# Mutating a minibinder against a Corynebacterium DUF5318 protein

The target is a DUF5318 domain-containing protein from Corynebacterium, possibly a single domain of it, with the sequence: MPGPSRLATVGKMHSPIVYGHAISHELERRRVLGNWRAGRVPRRDLCDADFLLRTASSYHGHAADEPCPVCESEQLRHVKWVYGTQLGRRGNTAREDWEIEEIVDAYGEITVHLVEVCPECGWNFLLREMIAYPGERREGRA

The starting design is a helical minibinder of 83 residues: SDERRAIQRFIGRRLFDFAQSAPDDEQVEEYKELHQLVLGEDFAPGVDYDELERLLDRYLDGEDRDPAAAFRAIKEKIREYIQ

Folding the sequences together gives this model.
């Protein structure tokens, strides 16, 4: 993989990150999908992921463990967004776990939102709000 | 080749990281155009795409205050790789 940071991290020591203080939105997710299945909400109101959100899922997302709840696509992805006033232009951006590790190491604890996104139909939903912060150090391990 | 596609994806990701930081509708449309150019068959950065990285890093580090000017510089650099 070209590019400097991901391969170079193998030879560095970083504190592993912890995602804690989670606020789950699973009950709201079930309610929204239930309303759609009952015909009270049209599909287009649920499947409104825009270009930037779909693109973020491609570059910074990872596969979800289940299919899209609306179109059943196996391409459903999870994406994390980072927030914190200390982040400047890096705030409100999609990041992978290894990037979040670097951000937390440089800037301290931050807020992270976990979102699911279907690139096929545009379903998207905020699954969880979390705080990312340093865990215990691990030496000699990539 | 697999290496060429990896470079294209890496550069495309870096452009997206830039676009995320200061989006407006005009910049999103410019990003879409640039993204298609980078992923296209005519994009050939050779061995030297360090200037693209420097332009991005300047902006993310706060050294470049004007997103439109930053996009213009990146667009000009990318077009050098198309021809």

The target site combines a largely hydrophobic helical face (F51, L52, T55, A56, Y59 and H60), strand residues including T93 and A94, and the charged residues R89, R95, E96 and E99. All structures and binding effects described here are computed rather than measured, and may be mistaken.

## D17T/S21Q/R65D

Relative to the starting design, D17T/S21Q/R65D greatly weakens the predicted association. Binder D17 originally hydrogen-bonds to target H60 and forms a salt bridge with R95, binder S21 bonds to the target R89 backbone, and binder R65 has no stable contact. The variant cannot be placed reliably, perhaps partly because threonine lacks the charge for that bridge.

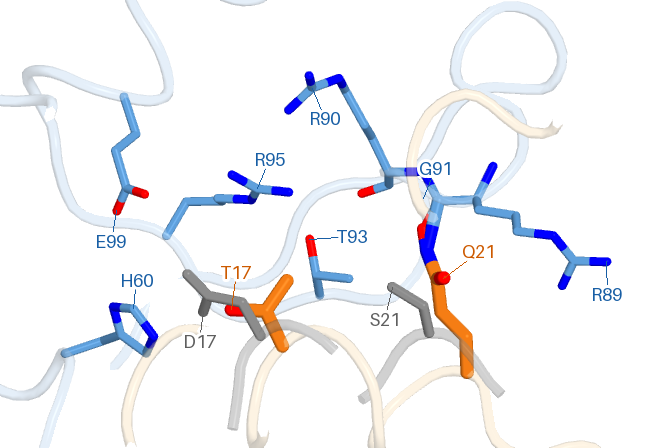
S21Q and D17T near target H60, R89 and R95, with old side chains gray, new ones orange and target residues blue. The close-ups each come from a single predicted structure, whose polar contacts are dashed; the text goes by what most predictions agree on, which may be fewer bonds.

## Y31Q/L60A

Predicted affinity drops sharply with Y31Q/L60A. In the starting design, binder Y31 rests against target F51, and the backbone of binder L60 hydrogen-bonds to target R90. No dependable complex emerges, but since alanine retains the backbone groups, the missing aromatic ring is the likelier cause.

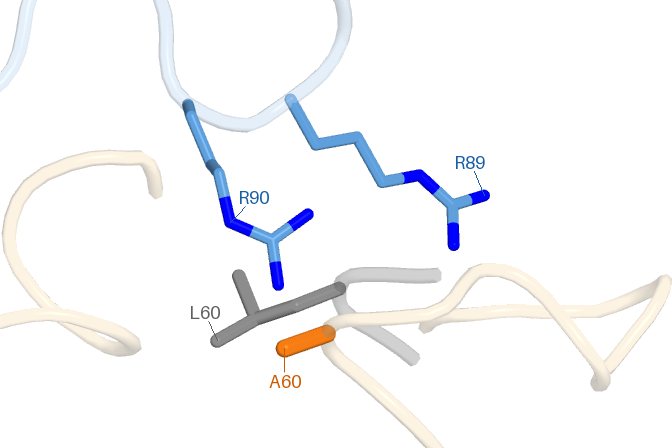
L60A, superimposed on the earlier design, near target R89 and R90.

## Q20I/K32Y

Computed affinity following Q20I/K32Y turns out far lower. Binder Q20 lies against target T93 and A94 and hydrogen-bonds to the A94 backbone, while binder K32 meets target F51. The new contacts are uncertain, although an isoleucine side chain cannot supply that hydrogen bond.

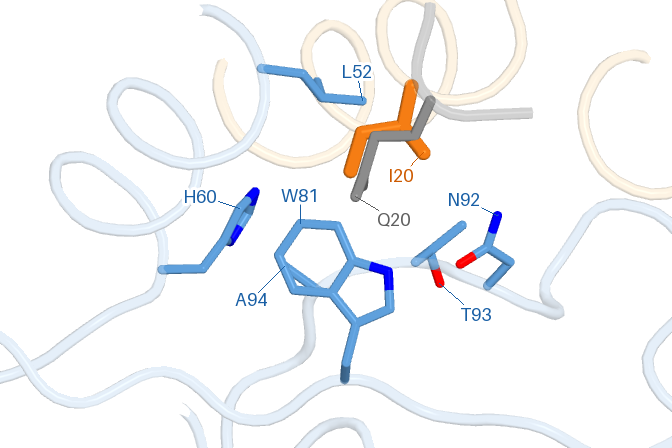
Q20I beside target W81, T93 and A94.

## A6Q/Q20I/P23A

Modelling indicates that A6Q/Q20I/P23A severely weakens the interface, leaving no well-defined binding mode. Binder A6 and P23 have no persistent contacts to lose, so suspicion again falls on removing the bond between binder Q20 and the target strand.

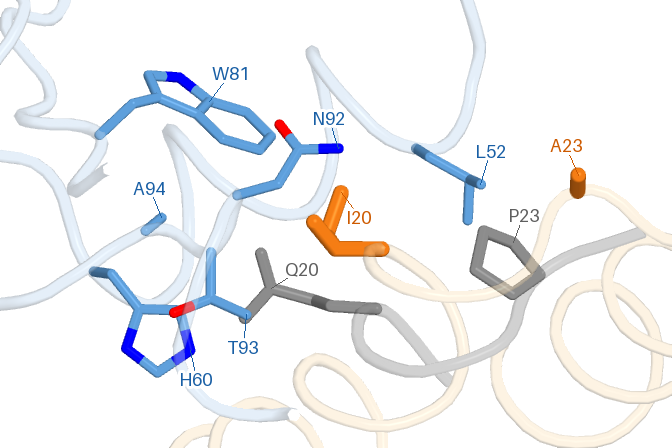
Q20I and P23A with target L52, T93 and A94.

## R9D/V28I/G46S

Variant R9D/V28I/G46S has higher predicted affinity than the starting design and becomes the best design so far. Binder R9 bonds to the target S58 backbone and leans on Y59, whereas D9 only grazes that tyrosine. Binder I28 keeps valine's contact with target L52, and binder position 46 remains without a stable partner.

Elsewhere, binder P23 and Y31 gain contact with target L52, while binder Y59 and L60 lose their backbone bonds to target R89 and R90. Fuller hydrophobic packing around L52 may explain the gain, though no mutation can be credited alone.

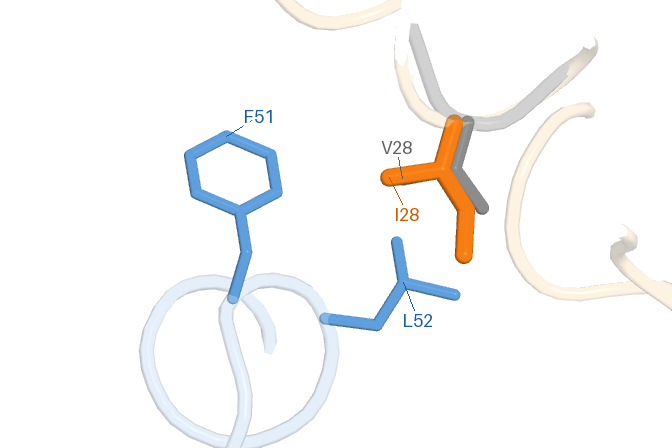
V28I beside target F51 and L52.

## A19V/Y31E

In mutant A19V/Y31E, predicted binding is greatly diminished and the binder's placement is unresolved. Binder A19 has no regular contact, but Y31 covers target F51 and L52 in the best design so far. A charged glutamate probably suits this nonpolar patch poorly.

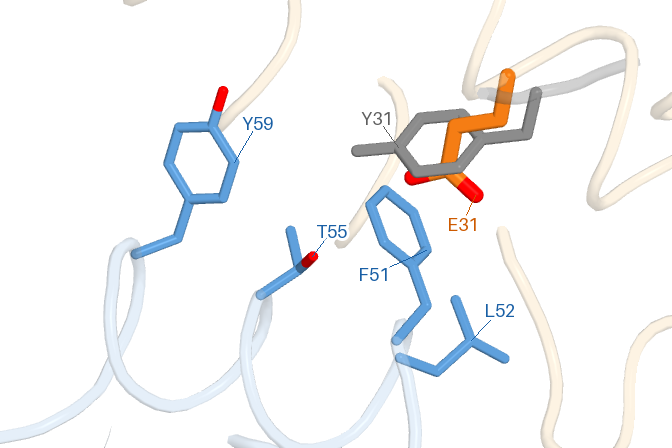
Y31E, overlaid on the earlier design, with target F51, L52, T55 and Y59.

## F10D/G12F

Relative to the best design so far, F10D/G12F greatly weakens the modelled association and gives no credible complex. Binder F10 no longer holds its initial contacts with target P2 and G3, and binder G12 only brushes target Y59. Lost contacts thus explain little, although phenylalanine may crowd the space beside that tyrosine.

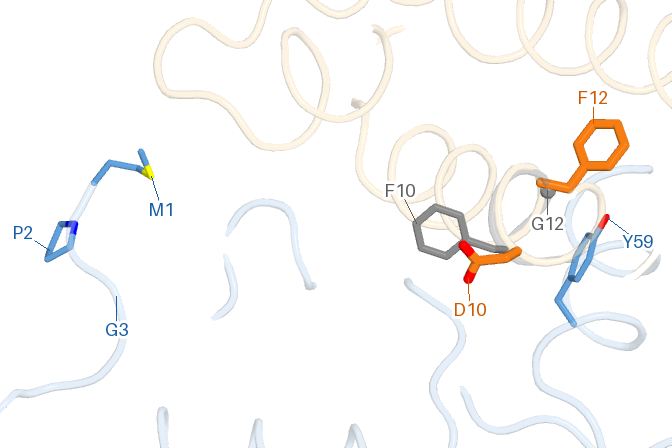
F10D and G12F with target M1, P2, G3 and Y59.

## A6L/F10N/Q20Y

Expected affinity falls steeply with A6L/F10N/Q20Y, and the new contacts cannot be assigned. Of the replaced binder residues, only Q20 consistently engages the target, at T93 and A94. Tyrosine can form hydrogen bonds, but its rigid ring may be unable to reproduce glutamine's geometry.

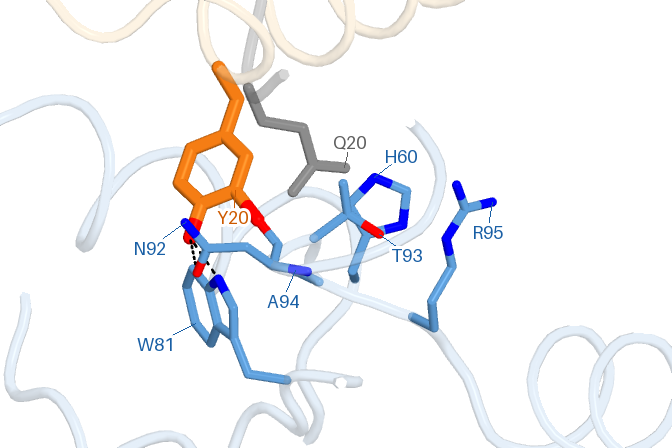
Q20Y among target H60, W81, T93 and A94.

## R13S/K32Q

Predicted affinity following R13S/K32Q proves much lower. Binder R13 lies along target Y59, bonds to its backbone and pairs with E96, while binder K32 contacts target F51. The variant has no reliable orientation, plausibly because serine lacks both the reach and the charge of arginine.

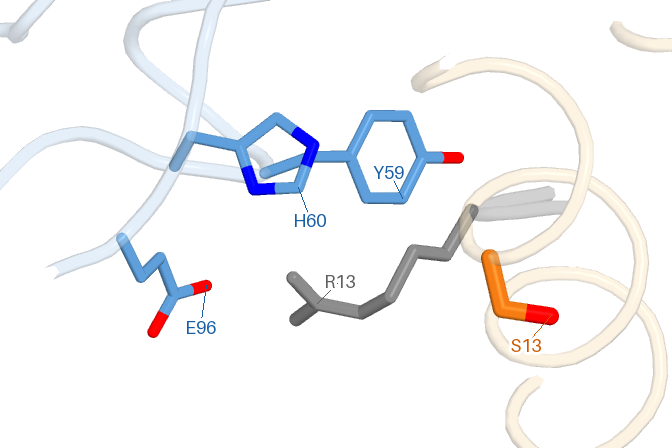
R13S, superimposed on the earlier design, near target Y59, H60 and E96.

## G12S/K32L

The calculations suggest that G12S/K32L leaves a far weaker interface, of uncertain geometry. Beforehand, binder G12 skims target Y59 and binder K32 rests on target F51. Branched leucine may fit less well than lysine's flexible chain, or position 12 may have little room for a side chain.

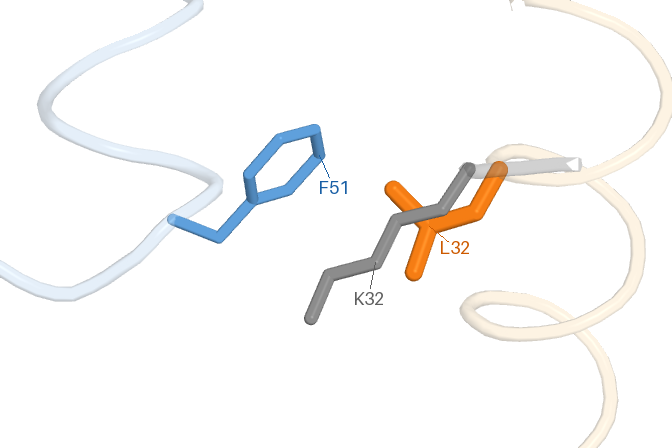
K32L beside target F51.

## E3Q/D9Q/Y31Q

Variant E3Q/D9Q/Y31Q has far lower computed affinity than the best design so far and cannot be positioned with confidence. Binder E3 and D9 make only marginal contact with target M1 and Y59, respectively. Removing the binder's Y31 ring from target F51 and L52 therefore seems the more probable cause.

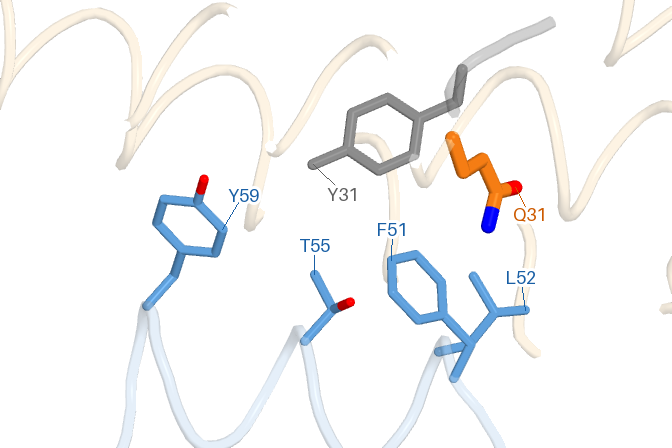
Y31Q with target F51, L52, T55 and Y59.

## Q27N/R54E

In mutant Q27N/R54E, predicted binding is enhanced, and both mutations are carried forward. Neither binder position has a lasting target contact before or after. Binder P23 and Y31 cease packing against target L52, as does binder H35 against target Y59, so the contacts do not explain the improvement.

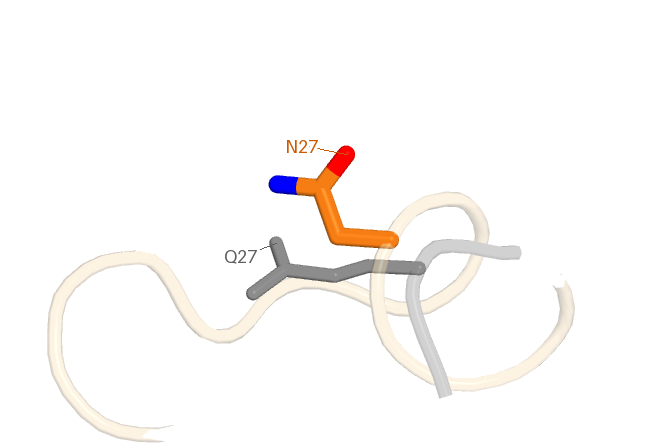
Q27N, with no target residue near enough to draw.

## P45E/Y59L

Relative to the best design so far, P45E/Y59L strengthens the predicted association, and this variant takes its place. Neither the old nor the new binder residues steadily touch the target. Binder H35 trades its hydrogen bond to target Y59 for packing, and binder Q20 stops packing against target A94. These shifts offer no clear reason for the gain.

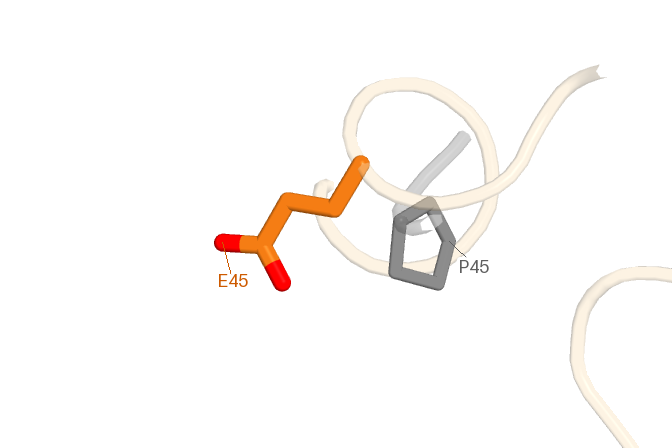
P45E, with no target residue within drawing range.

## R13A/F16Y/L39I

Predicted affinity goes down with R13A/F16Y/L39I. Binder A13 still touches target Y59 but lacks arginine's hydrogen bonds to Y59 and H60 and its salt bridge with E96. Binder Y16 keeps phenylalanine's contacts with target L52, T55, A56, Y59 and H60, adding a bond to the L52 backbone. Binder position 39 stays peripheral.

Binder Q20 and Y31 also regain packing with target A94 and L52, respectively. The additions apparently fail to offset the loss of arginine's polar network.

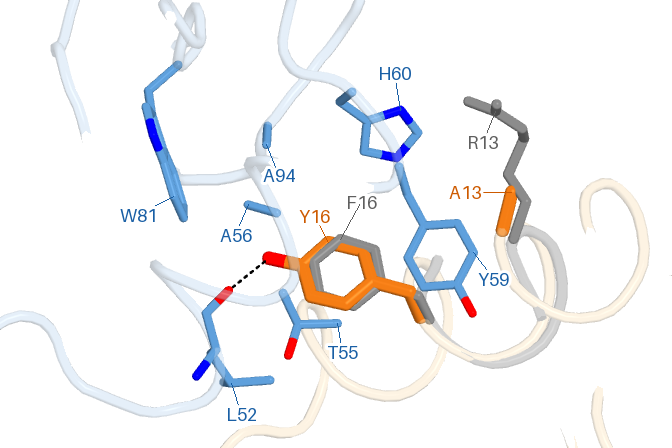
F16Y and R13A against target L52, T55, A56, Y59 and H60.

## R13Q/F16Y/H35E

Modelled affinity following R13Q/F16Y/H35E turns out far lower. Binder Q13 stays against target Y59 and H60 without arginine's hydrogen bonds or salt bridge. Binder Y16 again adds a bond to the target L52 backbone, and binder Q20 regains packing with target A94.

Where binder H35 sits against target F51 and Y59, E35 scarcely reaches them. Exchanging a ring for a carboxylate beside these aromatics may explain why the loss exceeds that of the preceding variant.

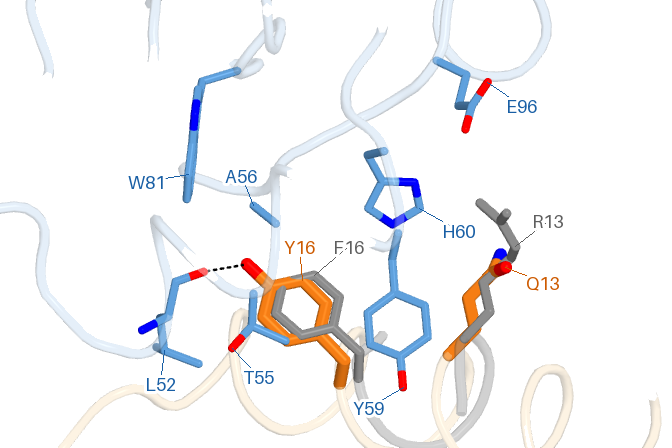
F16Y and R13Q with target L52, Y59, H60 and E96.

## D9I/P23L

Modelling indicates that D9I/P23L weakens the interface. Binder positions 9 and 23 still only graze target Y59 and L52, respectively, so the hydrophobic replacements add little packing. Binder H35 recovers its hydrogen bond to target Y59, but binder R13 loses its bond to that residue's backbone, which may matter more.

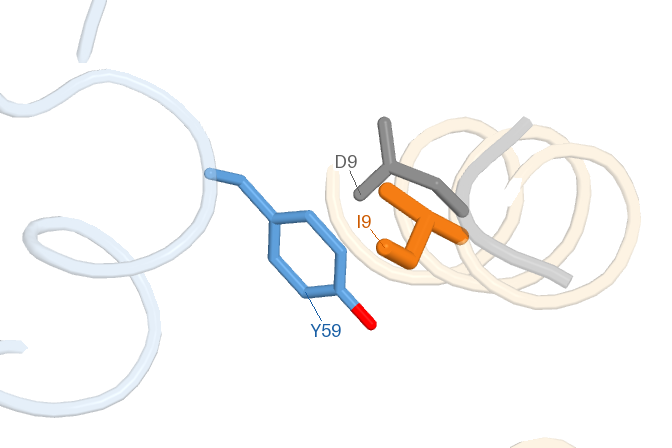
D9I beside target Y59.

## R9D/Q27N/V28I/P45E/G46S/R54E/Y59L

The best design overall carries these seven mutations and is predicted to bind far better than the starting design, through a confidently modelled interface.

Its sequence is: SDERRAIQDFIGRRLFDFAQSAPDDENIEEYKELHQLVLGEDFAESVDYDELEELLDRLLDGEDRDPAAAFRAIKEKIREYIQ

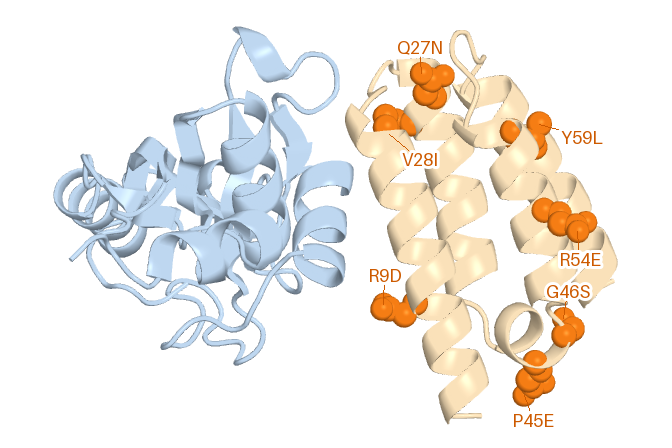
The final complex, with the target pale blue, the binder pale orange and side chains that differ from the start as orange spheres.

The predictions favor an interface carried by the binder's first two helices. On the first, binder F16 sets an aromatic ring against the target's helical face, and the long, positive R13 reaches target Y59, H60 and E96. Binder D17 and Q20 provide polar groups for target H60 and the A94 backbone, respectively. On the second, the binder's aliphatic I28 meets target L52, while its Y31 and H35 rings and long K32 chain gather around target F51.

The predictions disfavor variants that shorten binder R13, replace D17 or K32, remove the Q20 amide or the rings at 31 and 35, or enlarge G12. Because every variant combines mutations, these preferences remain inferences. The favored variants preserve the central side chains and confine change to the periphery, to positions away from the target, and to a modest hydrophobic enlargement at binder position 28.